Side-chain recognition between a minibinder and 5-formyltetrahydrofolate cyclo-ligase

The starting design was a helical minibinder of 63 residues that found no well-defined resting place on its target, 5-formyltetrahydrofolate cyclo-ligase from Filifactor. All structures here were predicted, and every verdict on binding came from calculations on them rather than from measurement.

Target sequence: MTKKEFRQFAIKKRNSLSSEERISFSNQILQHLINSEIYQDSKKIFMYLSFQSEVDTFQLLSRALQDNKEVYAPITLPDEKKLLCGRVEDPDRDLEKDFYGILSPILQDNNIASPTDIDFVIVPGAAFDIHGYRMGYGGGYYDCFLPTLSKNAKIVALAFEEQIYPDIPKENHDIKMQYIVTEKRFLIL

Starting design: MSLEEAARKFLEARRQPGQKRKAAKYFEKLFEMADAEEIREAFRKVDPDISEEELEKLNNYFR

Computed backbone of the complex, before any changes:
Amino acid sequence: MTKKEFRQFAIKKRNSLSSEERISFSNQILQHLINSEIYQDSKKIFMYLSFQSEVDTFQLLSRALQDNKEVYAPITLPDEKKLLCGRVEDPDRDLEKDFYGILSPILQDNNIASPTDIDFVIVPGAAFDIHGYRMGYGGGYYDCFLPTLSKNAKIVALAFEEQIYPDIPKENHDIKMQYIVTEKRFLIL
Amino acid sequence: MSLEEAARKFLEARRQPGQKRKAAKYFEKLFEMADAEEIREAFRKVDPDISEEELEKLNNYFR
């Protein structure tokens, strides 16, 4: 199975979860994460804003703001294959929806952080393996972004258990996840 | 359903008020079927006048 075929298979499998299952499992993932020391010790969180069948991150967003965390979310610069870290203080005020329905922070001169300031990163993906490798959606944005973090940053994937595989197709220089949180377990890698 | 047909249905639904759920469903199908470049090519084929700004925002989806 090619990498592309595997990605398509994994996305289709994730899309087969019902909305009720996605909500329930996302809540369980949230509870595992917020009860962890790595979350409790974090101060500056970069998190994806969930879309379609991804693990929901909007309850995590609300909780992180309630916990007085500085929250950042991706702003995409496609010409540079780059993610900016855009500050989110108020989701109703600070977010805009693009043509495809993805939410992102409104770009402003004073709301961008350096990736080196981030201490906790929540990463999306189509599939993950038990060794910590991640398969993204094919754009390569996180593959370019993750190496720009400080060495101390915690790299955490949120995934449904069905997205975890024994092995996935991978590249030699891909950054591994340090933690993967599912509805069933908290993997330390 | 072909990639071009899904692309056409997405664009039709996205550009009509009140069809956000339908547009999201077709985009989900595109996301299952193809990578970003293939989807952009399909969009260009079914709508040769589509703006490059709209196509570039597809990258927000493929992270």

Each variant was made from, and compared with, the best design so far, called the template. Edited positions always belong to the binder.

1. Changing tyrosine 61 to valine, in the fourth helix, was predicted to boost binding greatly. The binder now settled into a definite pose, with Val61 against the target's Phe51, Tyr100 and Ile102. A compact hydrophobic side chain probably fitted this cluster better than a long phenolic one, although the starting design offered no reliable contacts for comparison. This variant became the template.

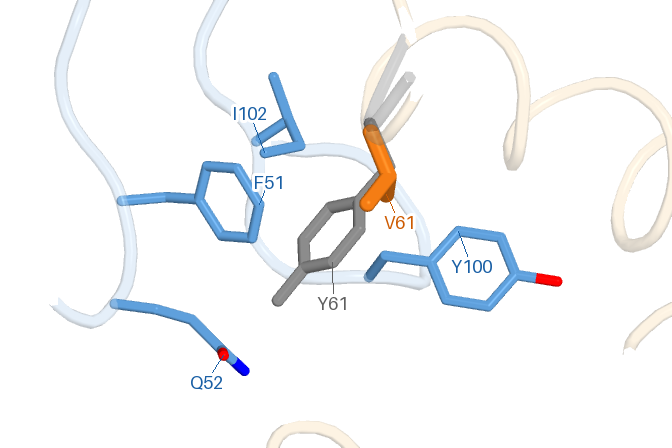
Tyrosine 61 to valine, with the old side chain in gray, the new one in orange, and target residues Phe51, Gln52, Tyr100 and Ile102 in blue. In every panel, a dashed line is a polar contact in that particular model; the text counts only contacts that most of the models share.

2. The edit of leucine 58 to valine, in the same helix, was disfavored by the calculation. Either side chain lay against the target's Tyr100, but valine is shorter and less suited to helices, and may have covered the ring less well. Elsewhere, binder Asn60 lost its hydrogen bond to target Thr76, while binder Arg63 gained a salt bridge to target Glu54. Leucine was kept.

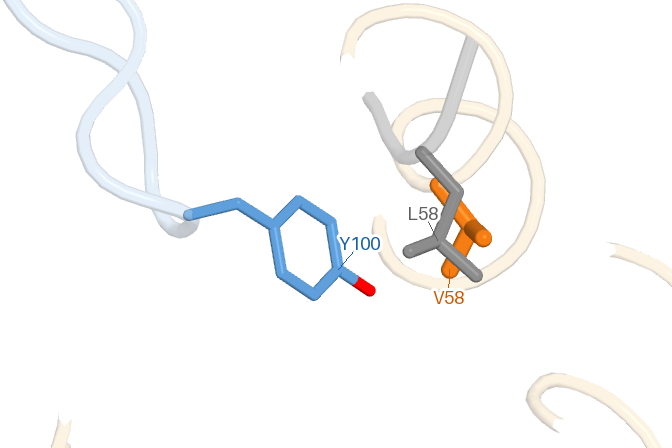
Leucine 58 to valine, beside target Tyr100.

3. Replacing asparagine 59 with histidine left predicted binding essentially unchanged. From the fourth helix, both residues rested on the target's Pro78 and Tyr141, suggesting room for either a flat amide or a small polar ring. The salt bridge from binder Arg63 to target Glu54 appeared again, without evident benefit. The template stayed as it was.

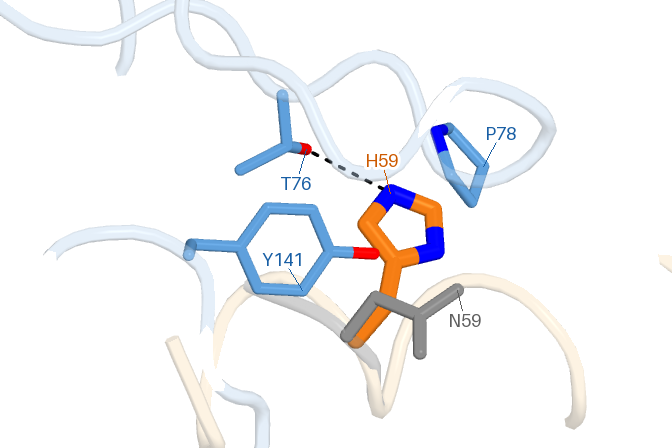
Asparagine 59 to histidine, with target Thr76, Pro78 and Tyr141.

4. At the binder's C-terminus, arginine 63 to phenylalanine was predicted to destabilize the complex severely. Arginine had lain against the target's Tyr141 and Tyr142, with a main-chain hydrogen bond to Tyr141, whereas the variant could not be placed reliably. A rigid ring may have been a poor substitute for a flexible, positively charged side chain beside these tyrosines. The edit was dropped.

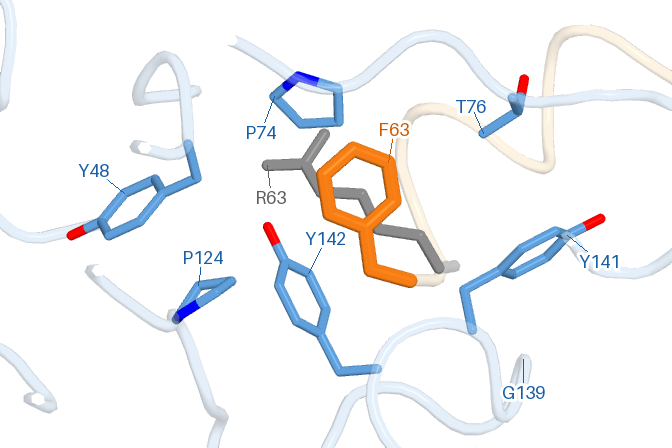
Arginine 63 to phenylalanine, with target residues including Pro74, Thr76, Tyr141 and Tyr142.

5. Glutamate 28 to serine, phenylalanine 31 to valine and phenylalanine 43 to alanine, made together, were strongly disfavored by the calculation. In the second helix, Glu28 had touched target Asn15, and Phe31 had met target Ile11 and Tyr137. Phe43, in the third helix, had contacted target Tyr100. With all three shortened, no dependable pose remained. Lost packing at the interface or within the binder was a plausible cause, but no single edit could be blamed, and none was retained.

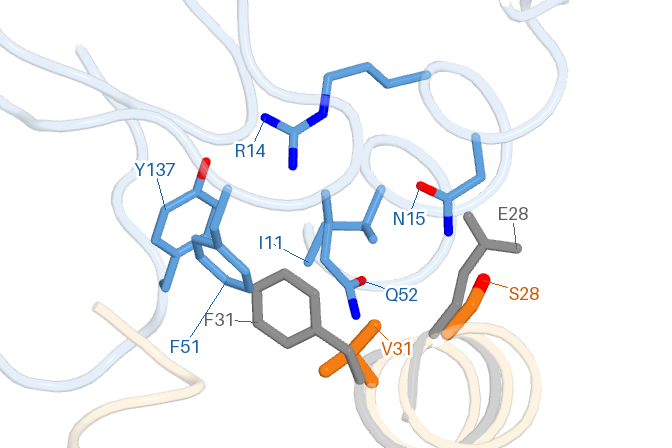
Phenylalanine 31 to valine and glutamate 28 to serine, laid onto the template's pose near target Ile11, Asn15 and Tyr137.

6. Changing arginine 14 to histidine, in the first helix, was predicted to diminish binding sharply. Arginine had both leaned on the target's Phe99 and hydrogen-bonded to its backbone. The variant had no well-defined pose, perhaps because histidine, shorter and mostly uncharged, could not deliver a donor over the same distance. Arginine stayed.

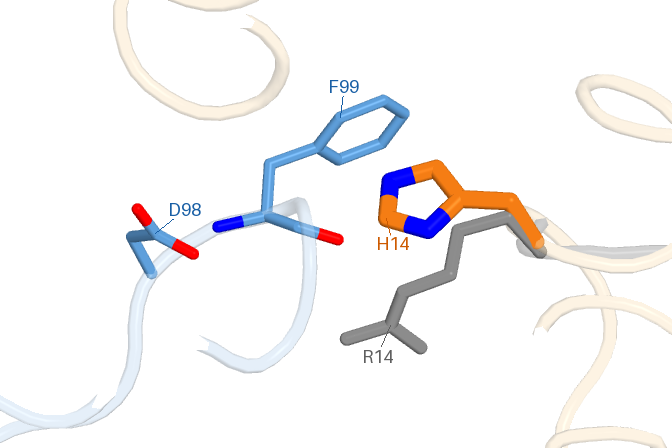
Arginine 14 to histidine, superimposed on the template's pose beside target Asp98 and Phe99.

7. The calculation heavily disfavored phenylalanine 62 to glutamine, in the binder's tail. The main-chain hydrogen bond to target Gly139 survived, but the residue now lay against that glycine instead of target Tyr137. Binder Phe31 also lost contact with target Ile11 and Tyr137, and binder Val61 with target Tyr100, although the Arg63 salt bridge formed. The aromatic ring thus appeared to support a wider hydrophobic patch that a polar amide could not maintain. The template was unchanged.

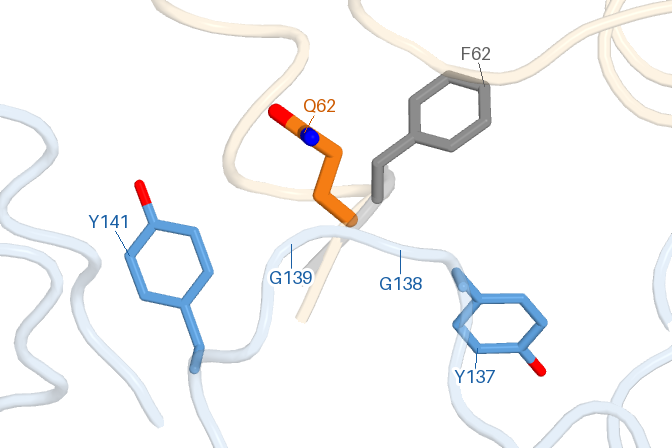
Phenylalanine 62 to glutamine, with target Tyr137, Gly138, Gly139 and Tyr141.

8. Exchanging arginine 63 for histidine was predicted to destabilize the complex markedly. Histidine kept the packing on target Tyr142 and the main-chain bond to Tyr141, but no longer lay against the latter. It added contact with target Pro74, a hydrogen bond to Thr76 and a main-chain bond to Gly140, while binder Glu32 reached target Asn15. These contacts did not explain so large a setback, though arginine's length and charge may again have been missed. The variant was set aside.

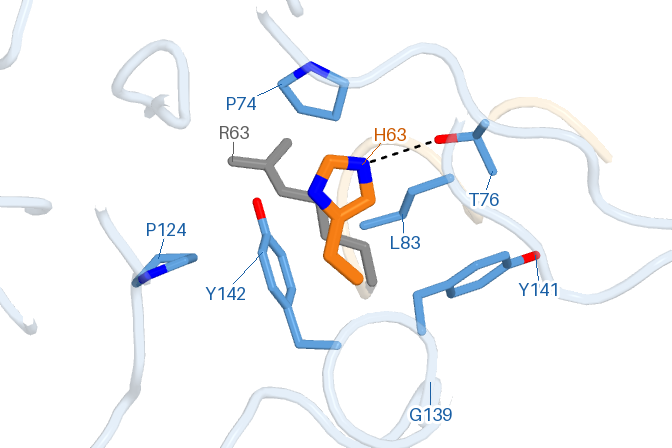
Arginine 63 to histidine, among target residues including Pro74, Thr76, Tyr141 and Tyr142.

9. In the third helix, glutamate 38 to tryptophan was predicted to diminish binding greatly. Glutamate had formed a salt bridge with the target's Lys4, and the variant lacked a trustworthy pose. The loss of charge pairing, the bulk of the indole, or both could have been responsible. Glutamate was retained.

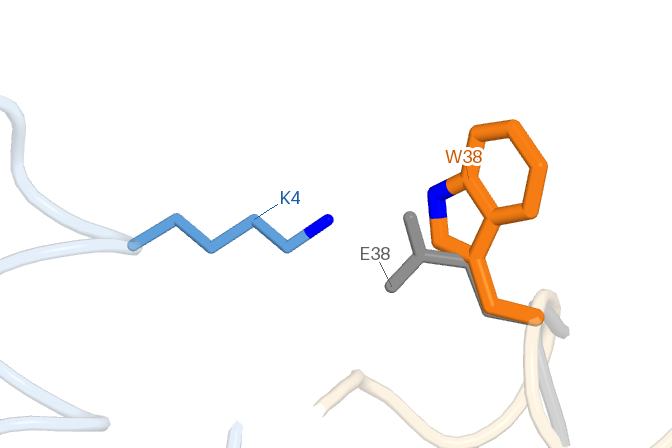
Glutamate 38 to tryptophan, laid onto the template's pose next to target Lys4.

10. Lysine 57 to glutamine, in the fourth helix, was strongly favored by the calculation. Lysine had only rested on target Tyr100. Glutamine kept that contact, extended it to target Asp98 and hydrogen-bonded to the backbone of target Phe99, so a neutral amide seemed well matched to the edge of this loop. Binder Arg63 also gained the salt bridge to target Glu54 and a main-chain bond to target Tyr142. This variant became the template.

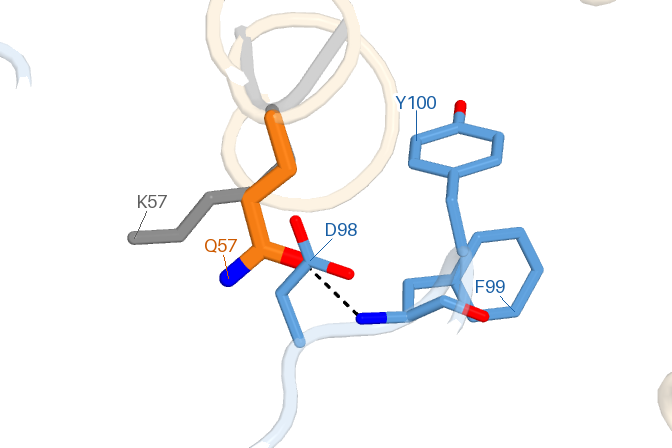
Lysine 57 to glutamine, with target Asp98, Phe99 and Tyr100.

11. Converting phenylalanine 27 to arginine, in the second helix, was predicted to destabilize the complex substantially. Phenylalanine had touched both Phe51 and Tyr100 of the target, whereas arginine met only Phe51. Binder Arg63 also lost its main-chain bond to target Tyr142. A charged group was probably a poor replacement for a nonpolar ring in this aromatic cluster, and the edit was discarded.

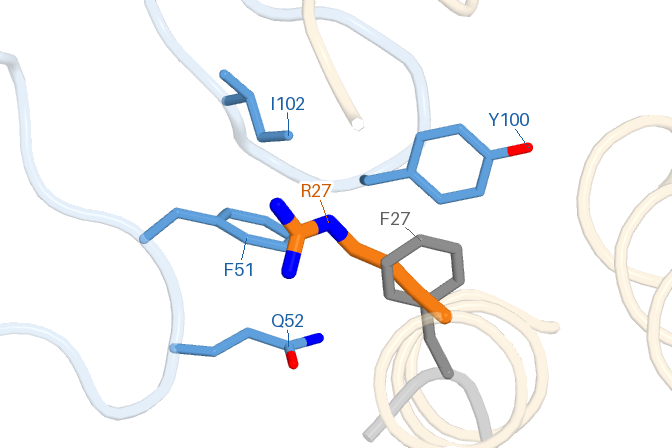
Phenylalanine 27 to arginine, near target Phe51, Gln52, Tyr100 and Ile102.

12. Alanine 24 to glutamine, glutamate 28 to arginine and glutamate 54 to isoleucine were together predicted to boost binding. In the second helix, residue 24 gave up a backbone hydrogen bond to target Gln52 and now only grazed it, while residue 28 still touched target Asn15. In the fourth helix, residue 54 kept its packing on target Phe99 and its backbone bond to target Tyr100. Isoleucine may have suited that aromatic neighborhood better than a carboxylate, but the contacts did not account for the gain, and no edit was tested alone. All three entered the template.

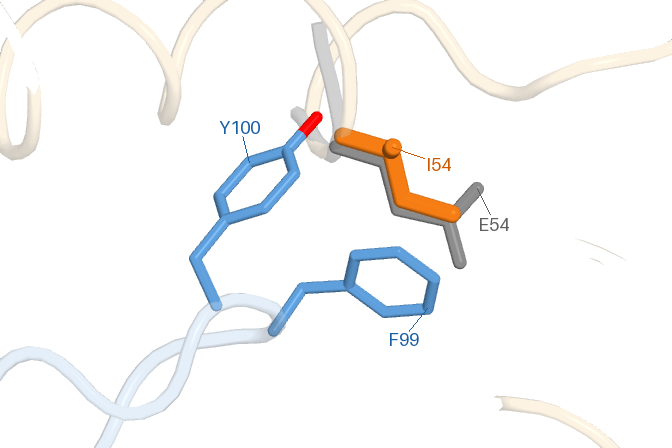
Glutamate 54 to isoleucine, beside target Phe99 and Tyr100.

13. Arginine 63 to phenylalanine, made on this newer template, was disfavored by the calculation. The complex held its pose this time, with phenylalanine against the target's Pro74, Tyr141 and Tyr142. However, the salt bridge to target Glu54 and the main-chain bond to Tyr141 were gone, and nonpolar packing apparently could not make up for them. Arginine remained.

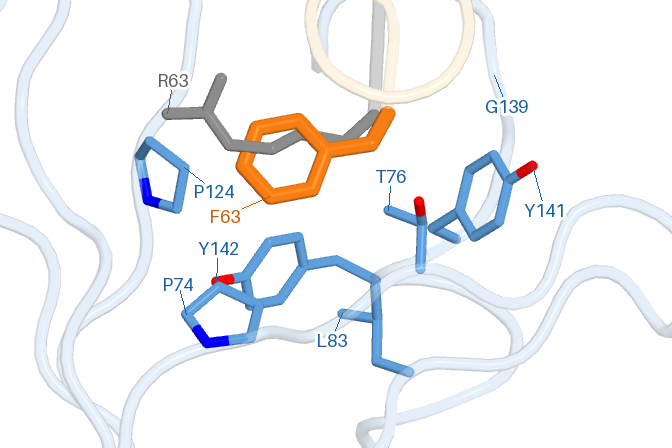
Arginine 63 to phenylalanine, with target residues including Pro74, Tyr141 and Tyr142.

14. Combining arginine 14 to lysine, phenylalanine 43 to histidine and asparagine 59 to histidine made no appreciable difference to predicted binding. Lys14 preserved arginine's contacts with target Phe99. His43 traded packing on target Tyr100 for a hydrogen bond to it, and binder Ile54 now lay against that tyrosine. His59 still rested on target Pro78 and Tyr141, adding a hydrogen bond to the latter. New polar bonds may merely have repaid the cost of shedding water, or the edits may have offset one another. None was carried forward.

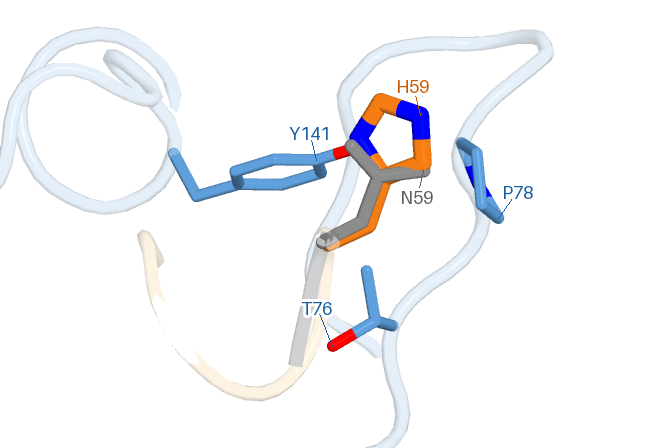
Asparagine 59 to histidine, with target Thr76, Pro78 and Tyr141.

15. On its own, arginine 14 to lysine was about neutral in the calculation. Like arginine, lysine lay along target Phe99 and hydrogen-bonded to its backbone. Set beside the histidine variant, this suggested that the position needed a long, positively charged donor rather than arginine specifically. The template kept arginine.

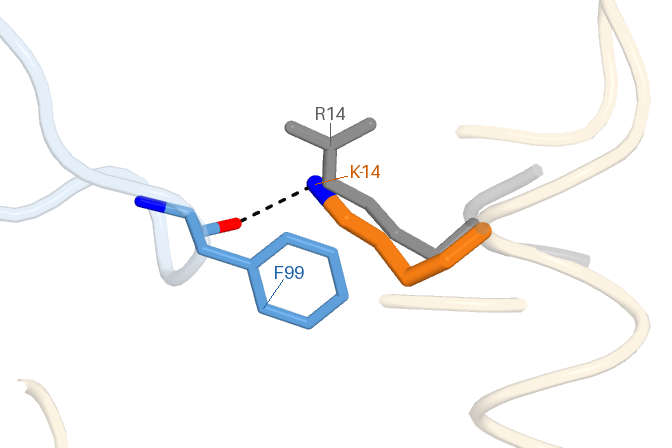
Arginine 14 to lysine, beside target Phe99.

The best design overall was variant 12, which carried Gln24, Arg28, Ile54, Gln57 and Val61. It had a well-defined modelled interface and was predicted to bind far better than the starting design.

Final design: MSLEEAARKFLEARRQPGQKRKAQKYFRKLFEMADAEEIREAFRKVDPDISEEILEQLNNVFR

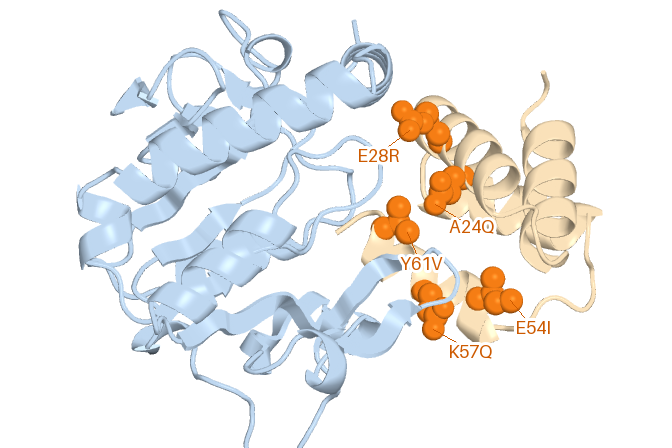
The whole final complex, with the target in pale blue, the binder in pale orange, and side chains that differ from the start as orange spheres.

The predictions favored a binder that surrounded the target's Phe51, Phe99, Tyr100 and Ile102 with well-fitted hydrophobic side chains: phenylalanine at 27, leucine at 58 and compact valine at 61, accompanied by Phe10, Leu11, Phe43 and Ile54. Binder Phe62 and Phe31 covered a neighboring patch at target Tyr137. Around these patches, the calculations preferred glutamine at 57 and arginine or lysine at 14 for the backbone of target Phe99, glutamate at 38 for target Lys4, and arginine at 63 for target Glu54, Tyr141 and Tyr142. Position 59 accepted asparagine or histidine.

The choices to avoid, by the same predictions, were tyrosine at 61, valine at 58, charged or polar replacements for the rings at 27 and 62, histidine at 14, tryptophan at 38, aromatic rings at 63, and shortening 28, 31 and 43 together. Extra hydrogen bonds did not reliably improve predicted binding, and the favored designs were those that kept their packing on the target's aromatic residues.